Q: The target is an RNA 2',3'-cyclic phosphodiesterase from an unclassified Nitrosopumilus: MRVFVAAGITDAEVIGSIKRLQSELGIDARPVAPENLHFTLQFLGEIAEVSQVIEALRDIKFDAFDVALKGVGMFPGSGPPRTVWIGADDGGRLSGLAKSVEAALAPLGFCRDRPFVPHLTVFRVKKKAGKTRDKLDGMGSVSFGVQHVAQIKLKSSALNPEGSTYSDLWESGT

The starting design is a 77-residue minibinder: NDLEELERLIKEDEDIEFNLRDYYFDSVKPEDGGKREDEAVDVAKEMLEVMREKYKEDFDVSAEEFAELLRELFENQ

Predicted starting complex, target first:
Amino acid sequence: MRVFVAAGITDAEVIGSIKRLQSELGIDARPVAPENLHFTLQFLGEIAEVSQVIEALRDIKFDAFDVALKGVGMFPGSGPPRTVWIGADDGGRLSGLAKSVEAALAPLGFCRDRPFVPHLTVFRVKKKAGKTRDKLDGMGSVSFGVQHVAQIKLKSSALNPEGSTYSDLWESGT
Amino acid sequence: NDLEELERLIKEDEDIEFNLRDYYFDSVKPEDGGKREDEAVDVAKEMLEVMREKYKEDFDVSAEEFAELLRELFENQ
Repeated sequence: MRVFVAAGITDAEVIGSIKRLQSELGIDARPVAPENLHFTLQFLGEIAEVSQVIEALRDIKFDAFDVALKGVGMFPGSGPPRTVWIGADDGGRLSGLAKSVEAALAPLGFCRDRPFVPHLTVFRVKKKAGKTRDKLDGMGSVSFGVQHVAQIKLKSSALNPEGSTYSDLWESGT
Repeated sequence: NDLEELERLIKEDEDIEFNLRDYYFDSVKPEDGGKREDEAVDVAKEMLEVMREKYKEDFDVSAEEFAELLRELFENQ
């Protein structure tokens, strides 16, 4: 199964502000459903058995923190975009958590090949929409609220004829 | 042949093309800038099963052949 480590989005006001963006922006893209909103901390790829990953993740202890969700961007940064995302202004605490995850999983052979950049994907762009960039002009400082992060999850992704689905495999107990 | 039929079916159905392309880039080229070329054959195998289920056809194509097609469709302009 294809798995990743994540922190979920659960704050009702954050979800509400994201839904308003998704309904009002008018771009040719599929919105990410509320239950699928997350910060990806590390992609692990295809794994046959997850029990050792779960044990390593259980050992991570971190103090809960708040993430200010601010600014709208696109990936890739130039050319036709594939995703629209919201940035995180948190004093580096998501990056610190991602580093703890990386360190816990390194003995199992998992590594990150690029620096972690915190972001929250909110749209997946359907086609090379020529006006997507124009509609995002001036949104670099728009605020979407604050998400409290107290838990990490292990999630799987699967492809069905209707698209991708995510499932929770494990979550930290607090 | 069955590979050409797969290509035609993907090109003709915008929903299938979008769903496959989105999963492909999430798995093979994650938006964090990483590259997971070793996932491409496994992704193609999963997508073959989805296509077989949707169209109720066995498509006699290897995962390696389909991975090459997916790369051409989604990574080339």

How does it sit on the target?

A: Every structure and outcome here is a computed prediction about the interface, not a measurement. The binder uses helices 2 and 3 and the loop between them to cover an arginine-rich surface. Its D15 forms a salt bridge with target R30, D22 and D26 with target R124, and E39 and E46 with target R2. Binder F18, Y23, F25 and V50 add nonpolar contact.

Q: What happens with the binder mutations D26->N, E39->F and E46->L?

A: Predicted affinity is lower. The mutations remove acids that pair with target R124 and R2, and the model cannot place the design reliably. Lost charge pairing is a plausible cause, though no single mutation can be blamed.

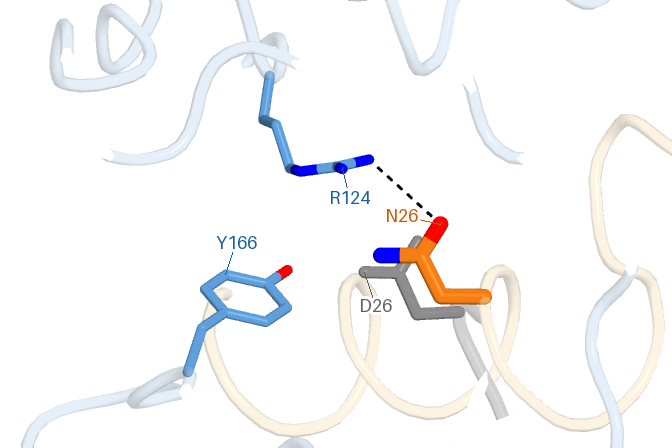
D26->N near target R124 and Y166, with the old side chain gray, the new one orange and target residues blue. These views use one predicted model apiece and draw its polar contacts as dashes; the text follows the consensus of the predictions, so the two can differ.

Q: And G33->N, in the loop?

A: That design is far less likely to bind, by the model. Binder G33 only grazes target R114, and with asparagine no dependable pose emerges. The loop may need a backbone shape that glycine adopts more easily.

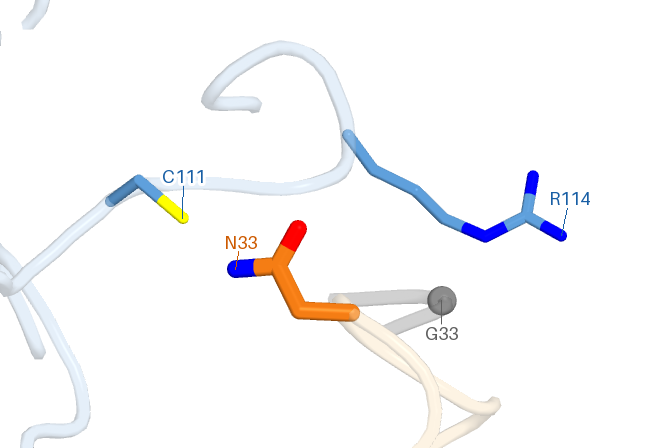
G33->N laid onto the earlier pose, near target C111 and R114.

Q: What about its neighbor, D32->N?

A: The calculation strongly disfavors it. Binder D32 just brushes target F43 and R114, and the mutant's placement is uncertain. Asparagine is similar in size but neutral, which suggests that the negative charge matters despite so little contact.

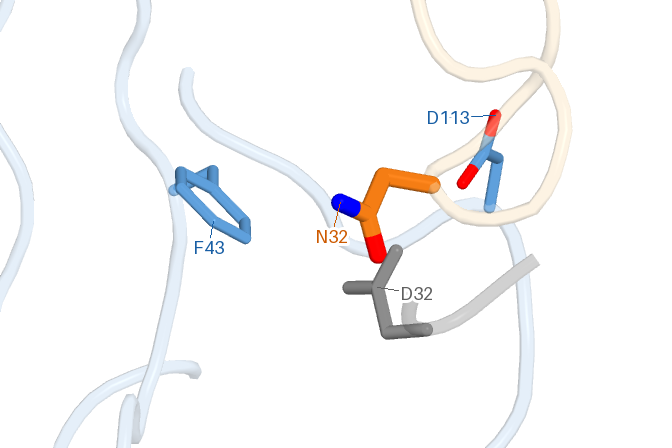
D32->N laid onto the earlier pose, near target F43 and D113.

Q: How do Y23->M, P30->M and E39->Q fare together?

A: Predicted affinity is about the same, so the starting design remains the current lead. Binder M23 loses tyrosine's hydrogen bond to target R2, and Q39 loses the salt bridge to that arginine but still bonds to the backbone of target E46. Position 30 shifts from target F43 to R114. A new salt bridge between binder D32 and target R114 may offset the losses.

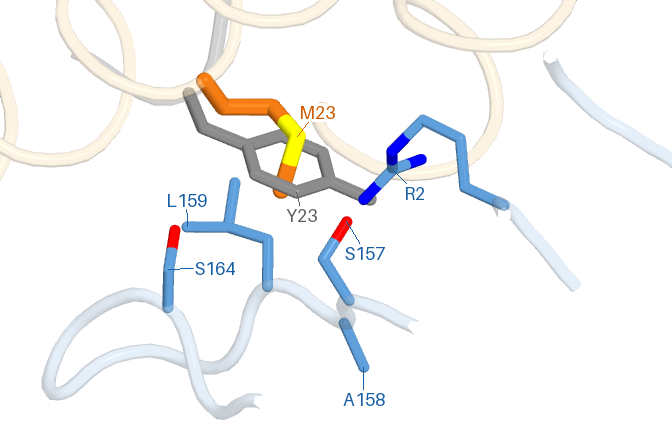
Y23->M beside target R2, S157, A158 and L159.

Q: What of F18->M, D32->A and V50->E?

A: They are expected to reduce affinity sharply, and no trustworthy pose results. The design gives up a ring lying against target R30, R124 and K126, removes the acid at 32, and puts a charge where valine meets target L159, N160 and P161. Any of these could contribute.

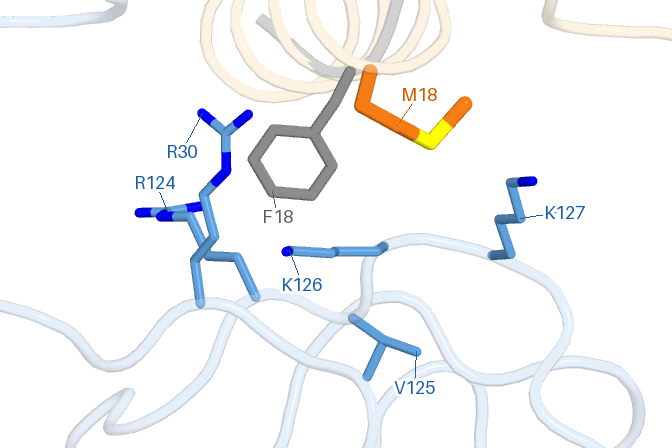
F18->M laid onto the earlier pose, near target R30, R124 and K126.

Q: What does D22->S do in helix 2?

A: Predicted affinity is higher, and this becomes the current lead. Aspartate's salt bridge with target R124 gives way to a glancing contact, and binder N19 loses its hydrogen bond to target R30. These contacts do not explain the gain.

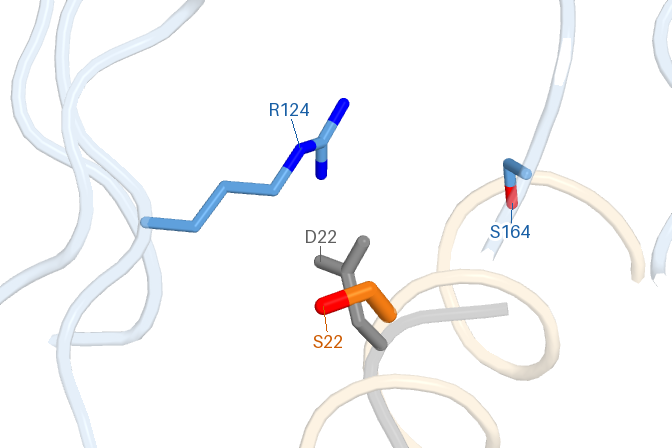
D22->S beside target R124 and S164.

Q: With S22 in place, what about D26->N, E39->M and E46->A?

A: The design is much less likely to bind, by the model. Binder N26 holds target R124 by a hydrogen bond in place of a salt bridge. M39 touches only target G45, and A46 has no lasting contact, so target R2 loses its acidic partners. Neutralizing this trio again seems costly against a basic surface.

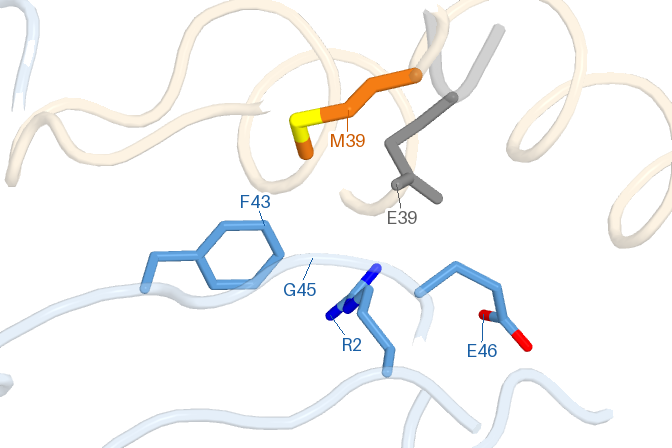
E39->M beside target R2, F43, G45 and E46.

Q: And R21->M with D32->L?

A: The pair is disfavored by the calculation. Binder M21 loses arginine's hydrogen bond to the backbone of target V125 and its contact with target K127. Position 32 moves from target T40 to F75 and H119. That new nonpolar contact apparently cannot repay what the pair gives up.

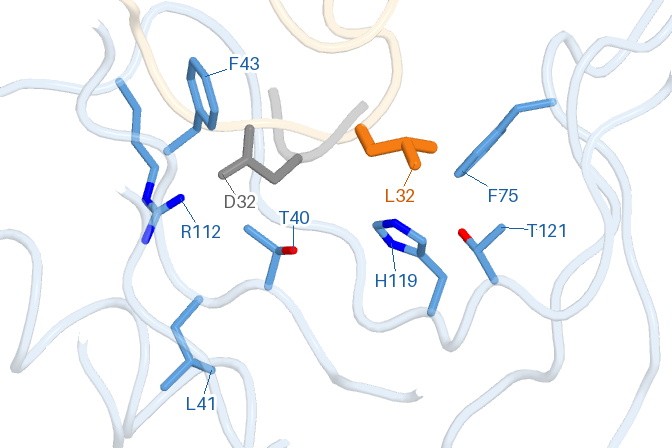
D32->L among target T40, F43, F75 and H119.

Q: What comes of F25->D and E31->P?

A: Predicted affinity is much higher, and both join S22 in the current lead. Where binder F25 rests against target R82, D25 forms a salt bridge. In the loop, P31 drops glutamate's hydrogen bond to target T83 but fits against target F75 and R82. Charge pairing and a stiffer loop may both help, though this design cannot separate them.

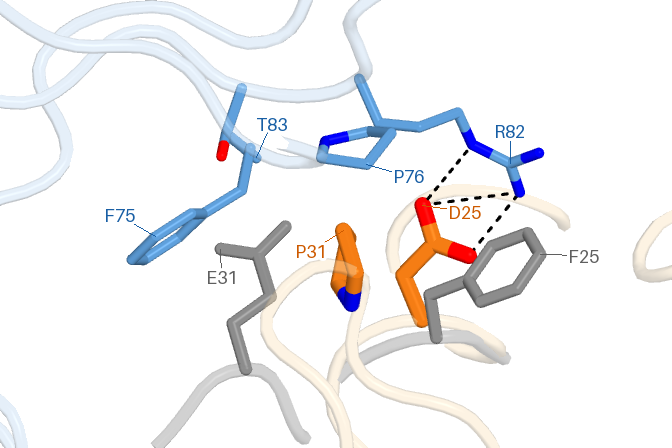
E31->P and F25->D near target F75, R82 and T83, with the old binder laid onto the new pose.

Q: How about K54->Q in helix 3?

A: It is expected to reduce affinity greatly. Binder K54 leans on target P161, and with glutamine the model finds no convincing placement. That contact alone does not explain so large an effect.

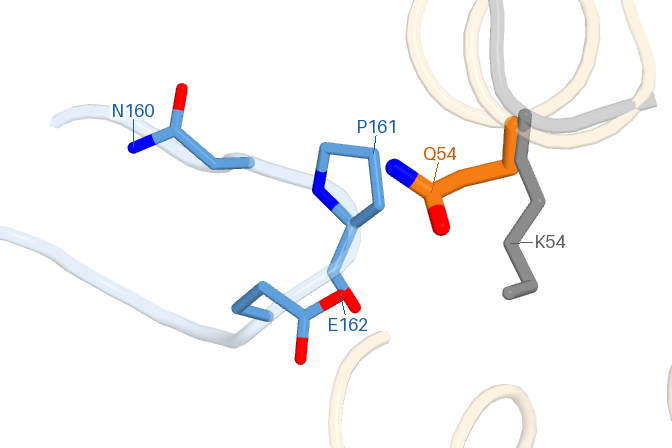
K54->Q laid onto the earlier pose, near target N160, P161 and E162.

Q: What does Y23->F change?

A: Predicted affinity is essentially unchanged, and Y23 stays. Either ring lies against target R2 and L159, and phenylalanine also reaches target A158. The tyrosine makes no hydrogen bond to the target in the current lead, which may be why its hydroxyl is dispensable here.

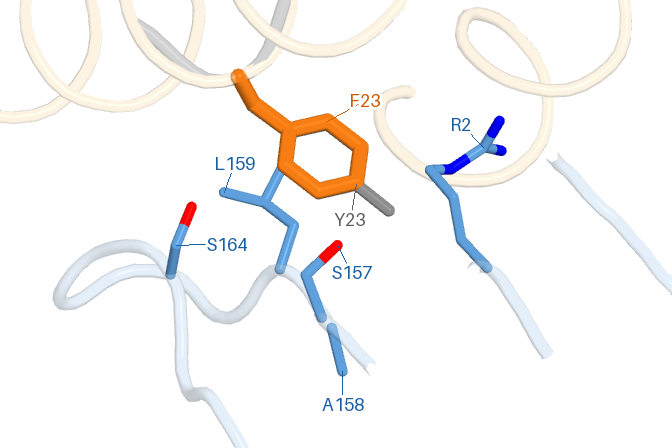
Y23->F beside target R2, A158 and L159.

Q: And D25->N?

A: It is heavily disfavored by the calculation. Binder N25 still touches target R82, but the salt bridge is gone, and binder R21 and the backbone of F74 also lose contact with that arginine. Since the shape hardly changes, this points to the charge at 25 as important.

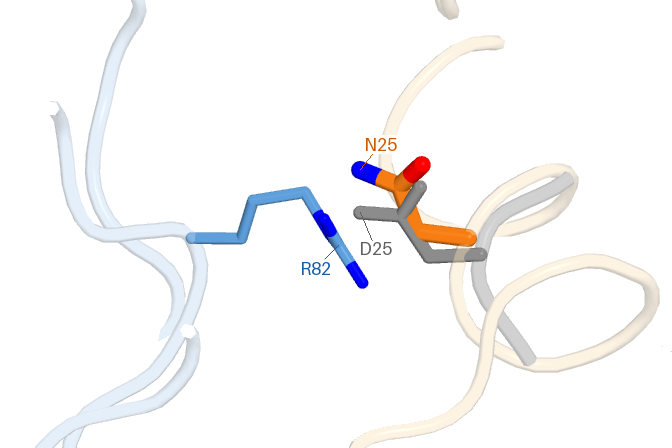
D25->N beside target R82.

Q: What happens with P31->I?

A: The design is less likely to bind, by the model. Isoleucine keeps the contacts with target F75 and R82 and adds T83, so lost contact is not the evident cause. Proline's ring may hold the loop in a more suitable shape.

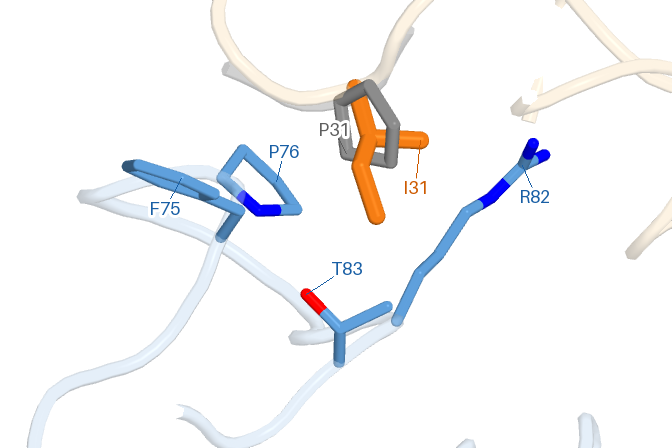
P31->I beside target F75, R82 and T83.

Q: What about S27->H in helix 2?

A: The calculation has no real preference, so S27 stays. Serine skims target R2 and F43, whereas histidine settles against both and hydrogen bonds to target S157. Binder M47 meanwhile loses contact with target L159, which may cancel the benefit.

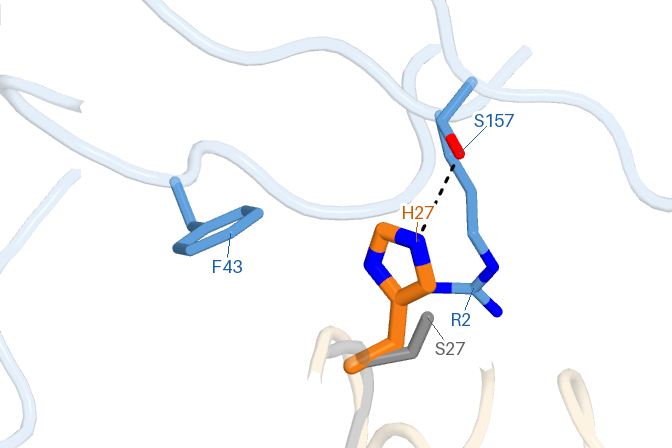
S27->H beside target R2, F43 and S157.

Q: And N1->S with D32->E?

A: Predicted affinity holds about level, and the current lead stands. Binder position 1 has no persistent target contact either way. E32, like D32 in the current lead, touches target F75 and forms a salt bridge with target R114, so either acid seems to serve.

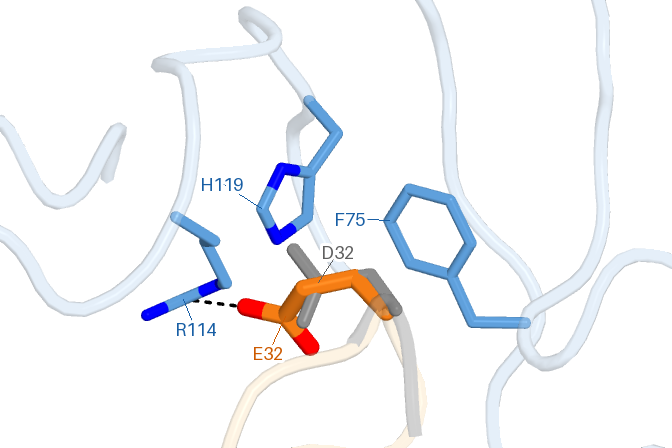
D32->E beside target F75, R114 and H119.

Q: How do F18->I and V43->T fare?

A: Predicted affinity is far lower. Binder I18 still meets target R30, R124 and K126, and T43 turns a faint contact with target R2 into a hydrogen bond. In the loop, however, P30 loses target R114 and P31 loses target R82. A flat ring may suit those long basic side chains better than branched isoleucine, but neither mutation is tested alone.

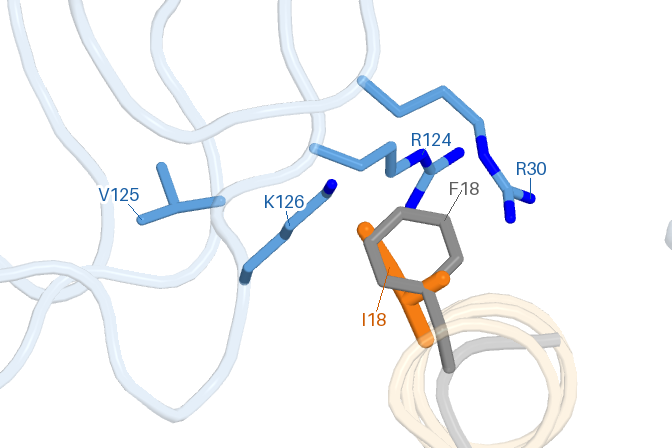
F18->I beside target R30, R124 and K126.

Q: What about D32->E, D42->S and E53->Q?

A: Together they are expected to enhance affinity, and all three enter the current lead. Binder E32 preserves the salt bridge with target R114. In helix 3, S42 hydrogen bonds to target R2, which aspartate scarcely reaches, while Q53 eases away from target P161. Binder Y23 also regains its hydrogen bond to target R2. Since D32->E makes little difference alongside N1->S, the gain may come from helix 3, though no design isolates it.

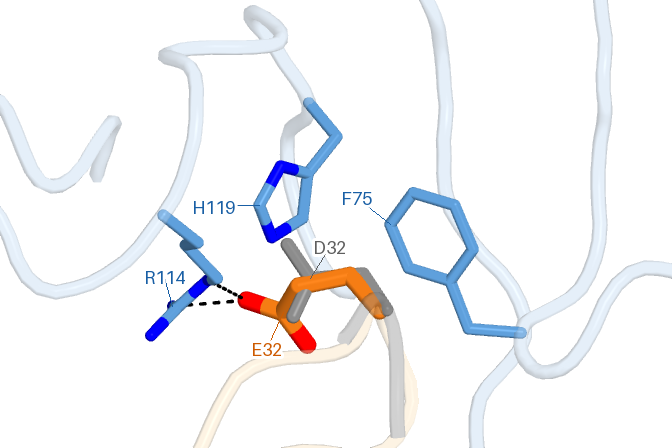
D32->E near target F75, R114 and H119.

Q: Which design comes out best overall?

A: The one carrying D22->S, F25->D, E31->P, D32->E, D42->S and E53->Q, whose predicted affinity is far higher than the starting design's and whose interface is confidently modelled: NDLEELERLIKEDEDIEFNLRSYYDDSVKPPEGGKREDEAVSVAKEMLEVMRQKYKEDFDVSAEEFAELLRELFENQ

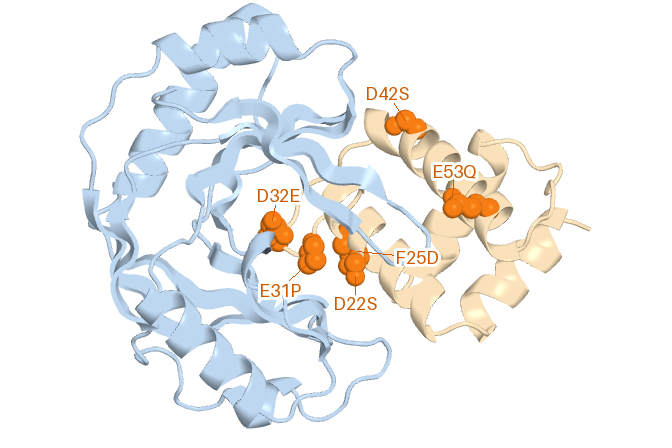
The whole final complex, with the target pale blue, the binder pale orange and side chains that differ from the start as orange spheres.

Q: So what does this target want from a binder?

A: The predictions favor acids placed to meet its arginines. The clearest cases are binder D25 against target R82 and either acid at 32 near target R114. Binder D26 pairs with target R124, and E39 and E46 with target R2, though the evidence supports them only as a group. Binder D15 pairs with target R30 but is never varied. Acid is not preferred everywhere: small, polar serine is favored at 22 and is part of a favored combination at 42.

Around these charges, the predictions favor proline at binder position 31 against target F75 and R82, and accept either tyrosine or phenylalanine at 23. The best design also keeps F18 across target R30, R124 and K126, V50 against target L159 to P161, and hydrogen bonds from N19 and R21 to the target's backbone.

The calculation argues against neutralizing binder positions 25 or 32, stripping the acids from 26, 39 and 46 together, or making G33->N or K54->Q, however little those residues touch. Replacing F18 looks risky too. Extra contacts alone, as with H27 or I31, do not ensure higher predicted affinity.